# Editing a nanobody against XerC

The target was the site-specific recombinase XerC from Mycobacteriales, possibly a single domain of it.

Target sequence: MTASPAISDADRIAAAQAYIDALASHDASKVPFAPGCTRVEVGLKTGFSGNHLRRSLNRGMQYRVIRSVTAPEFTIDGDTVRARFDLSTKPSLAGRRVGAHIDETFLIPADDPAGRAQIHHIRANIRPFLTR

Starting nanobody, numbered sequentially along the chain: QLQLVETGGGLVKPGGSLRLSCVVSGFTFGDYIDAWVRQAPGKELEWVSSIRSSDGKAYYEDSVKGRFTISTDNAKNTLYLQMSSLKPEDTAVYYCARSYEDGAGIVFDHWGQGTQVTVSS

All structures and binding changes were computed predictions, not laboratory measurements.

## 1. Positions 52, 99 and 106

The first nanobody mutant had tyrosine in place of Arg52, lysine in place of Ser99 and valine in place of Ile106. Arg52, in the CDR2 loop, had rested on target Leu44; in CDR3, Ser99 had grazed target Gln62 and Ile106 had met Ile126.

The combination was predicted to be deleterious relative to the start. No reliable binding pose emerged to explain why.

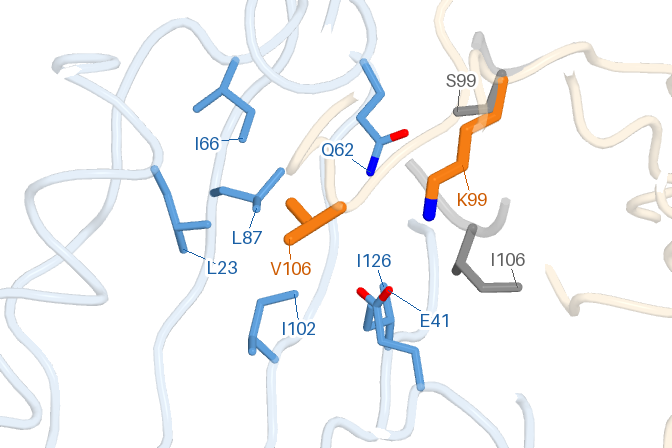
Valine in place of Ile106 and lysine in place of Ser99, overlaid on the earlier pose near target Gln62 and Ile126 (old side chains gray, new orange, target blue). Here and below, any dashes link polar atoms that lie close in one sampled model; the text goes by what most predictions agree on, which may be fewer bonds.

## 2. Positions 99, 107 and 109

CDR3 received threonine in place of Ser99, methionine in place of Val107 and leucine in place of Asp109. Val107 had nestled against target Val65, Leu87 and Thr89, while the others only brushed the surface around Gln62.

Together these were predicted to be deleterious. The pose was uncertain, and no single edit could be blamed.

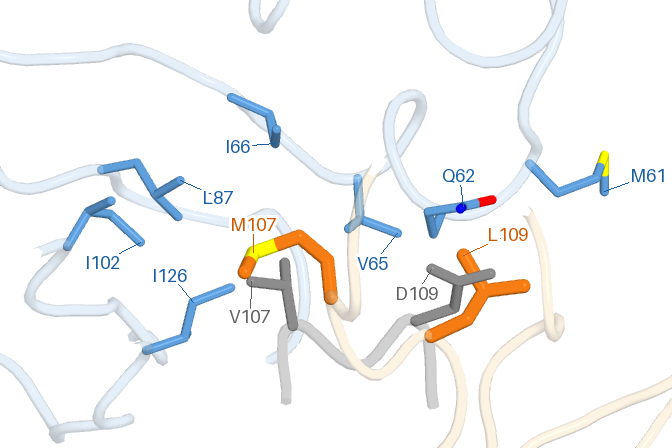
Methionine in place of Val107 and leucine in place of Asp109, near target Met61, Val65 and Leu87.

## 3. Position 104

Tryptophan in place of Ala104 enlarged a CDR3 residue that had touched target Glu41 and formed a backbone hydrogen bond with it.

The prediction was strongly deleterious. No dependable pose remained, perhaps because the bulky ring lacked room.

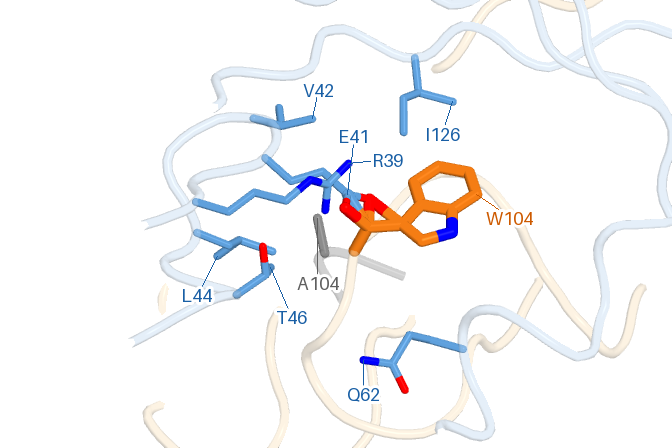
Tryptophan in place of Ala104, near target Arg39 and Glu41.

## 4. Positions 99, 102 and 108

This mutant combined aspartate in place of Ser99, arginine in place of Asp102 and threonine in place of Phe108. Asp102 had made a backbone hydrogen bond to target Gln62, which Ser99 grazed; Phe108 had skimmed target Val65 and Pro91.

A strongly deleterious effect was predicted. Without a trustworthy pose, the cause stayed unclear.

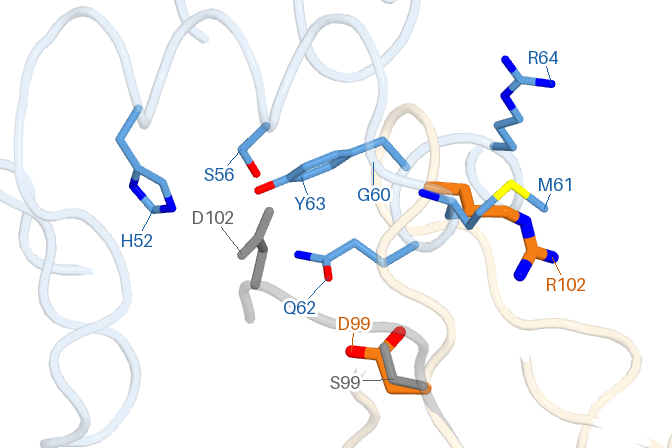
Arginine in place of Asp102 and aspartate in place of Ser99, overlaid on the earlier pose near target His52 and Gln62.

## 5. Positions 105, 106 and 107

Next came isoleucine in place of Gly105, leucine in place of Ile106 and isoleucine in place of Val107. Gly105 had lacked a steady partner; the others had touched target Ile126 and the Leu87 patch, respectively.

Predicted to be strongly beneficial, this mutant became the current lead. Ile105 and Leu106 both formed backbone hydrogen bonds to target Glu41. Ile105 covered target Leu44 and Thr46, Leu106 met target Val42 and Ile126, and Ile107 reached target Ile66, Leu87 and Ile126. The edits probably helped by burying nonpolar surface while securing the backbone against a target strand, though their individual shares were unresolved.

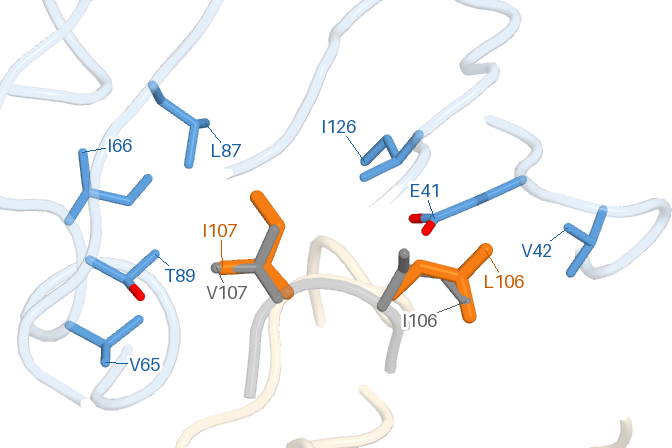
Isoleucine in place of Val107 and leucine in place of Ile106, near target Glu41, Ile66 and Ile126.

## 6. Positions 101, 104 and 106

The edits were serine in place of Glu101, leucine in place of Ala104 and glycine in place of Leu106. In the current lead, Glu101 had no stable contact, Ala104 made a backbone hydrogen bond to target Tyr63, and Leu106 lay against target Glu41, Val42 and Ile126.

The set was predicted to be deleterious. Leu104 reached target Gln62, Tyr63 and Ile66, but Gly106 kept only glancing contacts. Losing the Leu106 side chain may have outweighed the gains.

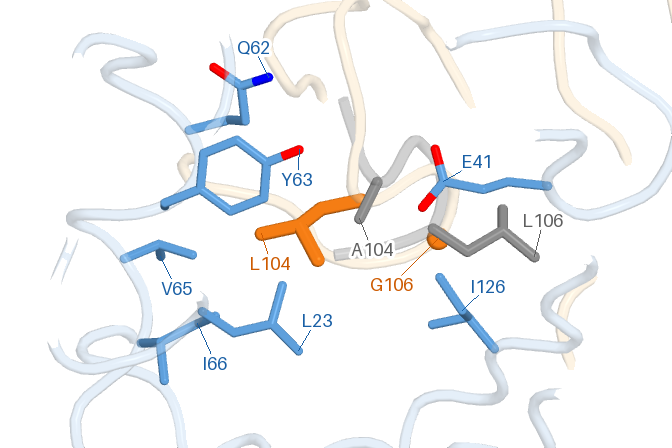
Leucine in place of Ala104 and glycine in place of Leu106, near target Glu41, Tyr63 and Ile126.

## 7. Position 101

Leucine in place of Glu101 removed a CDR3 charge that had no steady target partner.

This was predicted to be strongly deleterious. Leu101 settled on target Thr46, while binder Ile105 lost target Leu44 and Thr46, and Ala104 lost its bond to target Tyr63. The new contact apparently displaced more useful ones.

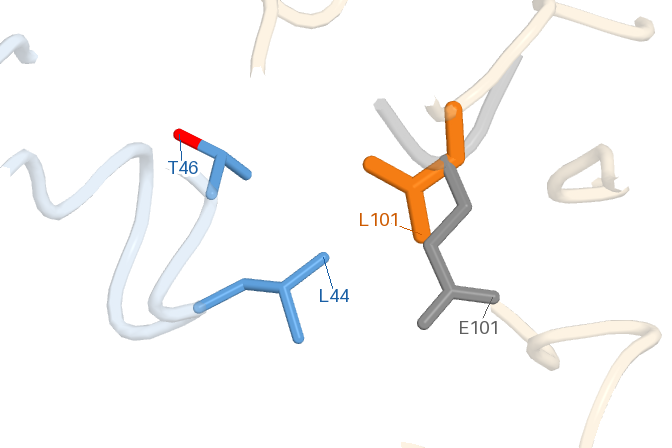
Leucine in place of Glu101, near target Leu44 and Thr46.

## 8. Position 101

Methionine in place of Glu101 put a flexible nonpolar chain at the same unengaged position.

The predicted effect was deleterious. Met101 only brushed target Thr46, and binder Tyr100 left target Met61. Glutamate may have supported the loop's shape by favoring solvent.

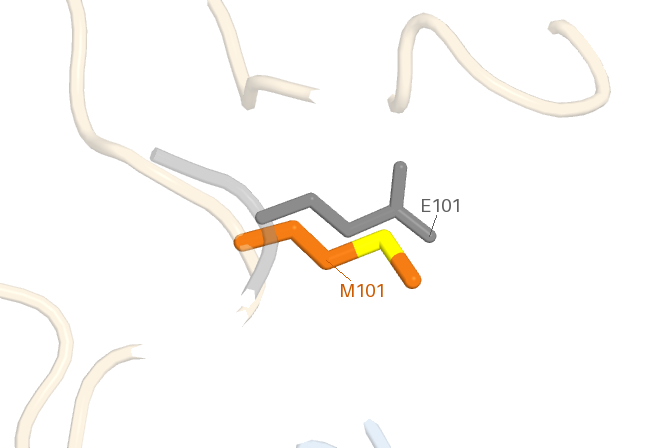
Methionine in place of Glu101, with no target residue close enough to draw.

## 9. Position 104

Asparagine in place of Ala104 added a polar group where the backbone had bonded to target Tyr63.

The mutant was predicted to be deleterious. Asn104 hydrogen-bonded to target Arg39 and touched Ile126, but binder Ile105 and Leu106 lost target Thr46 and Val42, respectively. As with tryptophan, extra bulk plausibly disturbed the loop.

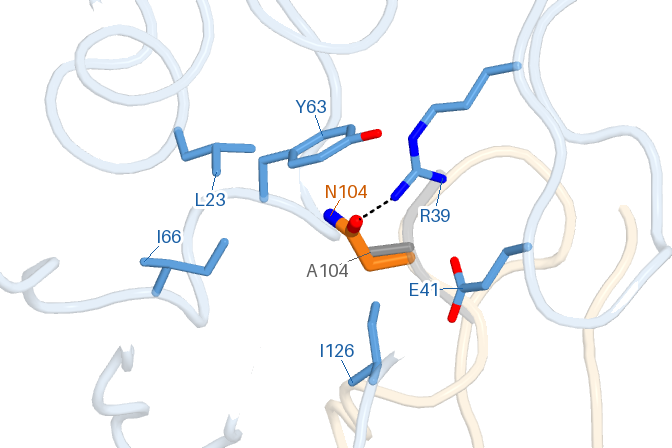
Asparagine in place of Ala104, near target Arg39, Tyr63 and Ile126.

## 10. Positions 100, 102 and 105

This mutant carried phenylalanine in place of Tyr100, tyrosine in place of Asp102 and leucine in place of Ile105. Tyr100 had leaned on target Met61 and Gln62, Asp102 had hydrogen-bonded to target His52, and Ile105 had covered target Glu41, Leu44 and Thr46.

The prediction was deleterious. Phe100 and Leu105 kept those partners, whereas Tyr102 lay against target Phe48 and His52 and made a backbone bond to Gln62. Losing the His52 hydrogen bond was a possible, unisolated cause.

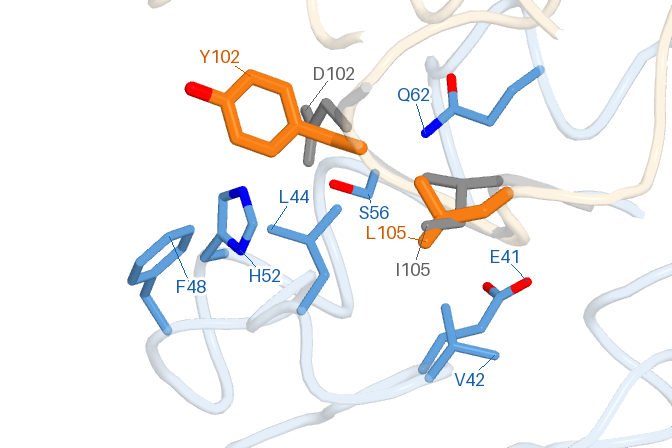
Leucine in place of Ile105 and tyrosine in place of Asp102, near target Leu44, Phe48 and His52.

## 11. Position 99

Threonine in place of Ser99 added a methyl group to a residue lacking steady contacts in the current lead.

The edit was predicted to be beneficial and was carried forward. Thr99 merely grazed target Gln62, so contacts offered little explanation; its branched side chain may have steadied CDR3.

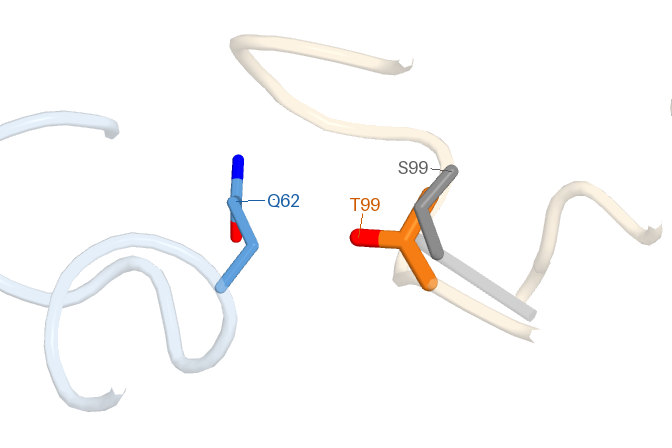
Threonine in place of Ser99, near target Gln62.

## 12. Position 100

Alanine in place of Tyr100 removed the ring lying on the target's helical Met61 and Gln62.

A strongly deleterious result was predicted. Ala100 made no lasting contact, and binder Asp102, Ala104 and Leu106 lost hydrogen bonds to the target. The ring therefore seemed to brace much of the loop.

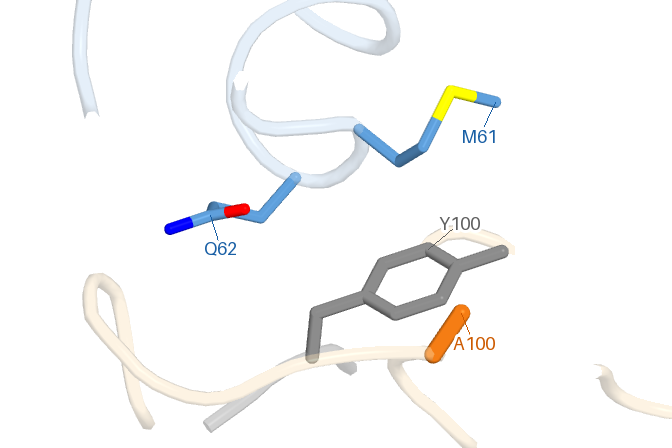
Alanine in place of Tyr100, near target Met61 and Gln62.

## 13. Position 102

Glycine in place of Asp102 changed a residue that had hydrogen-bonded to target His52 and, through the backbone, to Gln62.

This edit was predicted to be deleterious. Gly102 lost those bonds and retained only faint contacts. As tyrosine had suggested, the carboxylate's pairing with histidine probably mattered.

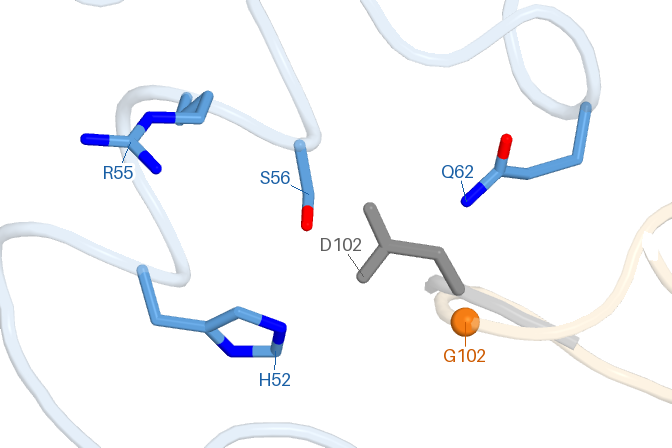
Glycine in place of Asp102, near target His52, Ser56 and Gln62.

## 14. Position 105

Tyrosine in place of Ile105 introduced a ring where isoleucine had fitted against target Glu41, Val42, Leu44 and Thr46.

The mutant was predicted to be strongly deleterious. Tyr105 kept the backbone bond to target Glu41 but moved onto target Arg39, Tyr63 and Ile126, also hydrogen-bonding to target Glu104. These partners apparently could not replace the original patch.

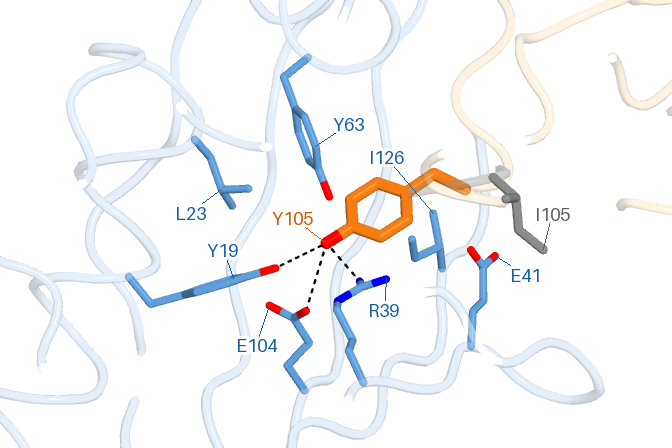
Tyrosine in place of Ile105, near target Arg39, Tyr63 and Glu104.

## 15. Position 105

Serine in place of Ile105 offered the target's Leu44 patch a small polar side chain.

The computed effect was strongly deleterious. Ser105 scarcely reached target Glu41, and binder Ala104 lost its hold on target Tyr63. This position seemed to need aliphatic bulk.

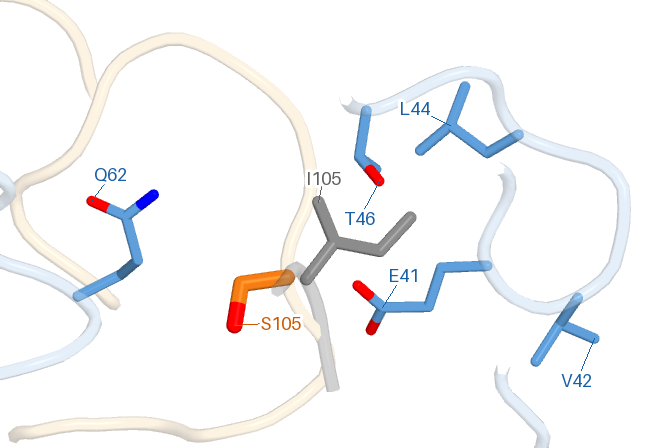
Serine in place of Ile105, near target Glu41, Val42 and Leu44.

## 16. Position 109

Leucine in place of Asp109 removed a charge that had lightly touched target Met61, Gln62, Val65 and Pro91.

This mutant, predicted to be beneficial, became the current lead. Leu109 sat against target Met61, Gln62 and Val65, while binder Lys57 and Tyr59 gained contacts with target Leu44 and Val42, respectively. Leucine likely suited this largely nonpolar surface better. Thr99 and Leu109 had both appeared in mutant 2, suggesting that Met107 or the earlier loop sequence had masked their value.

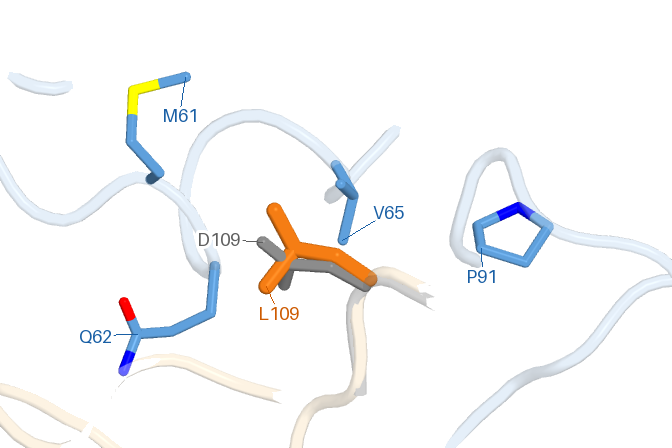
Leucine in place of Asp109, near target Met61, Gln62 and Val65.

## What the predictions favored

Mutant 16 was the best design, retaining Thr99, Ile105, Leu106, Ile107 and Leu109. Together these edits were predicted to be strongly beneficial relative to the start, with a confidently modelled interface.

Final sequence: QLQLVETGGGLVKPGGSLRLSCVVSGFTFGDYIDAWVRQAPGKELEWVSSIRSSDGKAYYEDSVKGRFTISTDNAKNTLYLQMSSLKPEDTAVYYCARTYEDGAILIFLHWGQGTQVTVSS

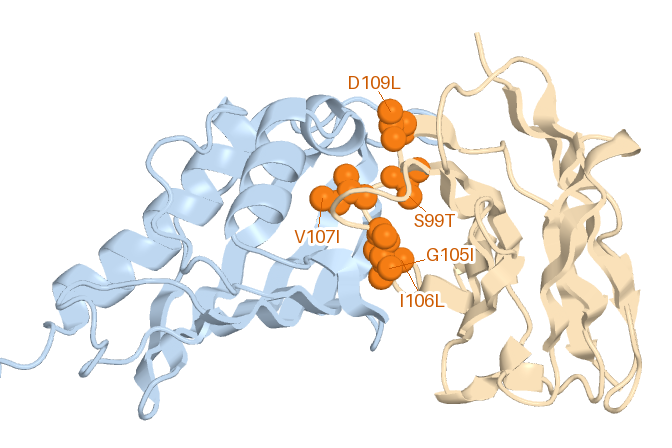
The final complex, with the target pale blue, the binder pale orange and side chains differing from the start as orange spheres.

The predictions favored aliphatic side chains at binder positions 105 to 107, covering target Val42, Leu44 and Ile126, with backbone bonds from 105 and 106 to target Glu41. Against the target's helices, they favored an aromatic ring at 100, aspartate at 102, a small alanine at 104 and leucine at 109, with threonine nearby at 99. Framework residues Leu45, Tyr95 and Trp111 supplied further nonpolar contacts but were never varied.

The predictions argued against enlarging Ala104, making Glu101 hydrophobic, trimming Tyr100 or Asp102, and putting serine or tyrosine at 105. New contacts were generally disfavored when they cost the loop its fit around target Glu41 and Leu44.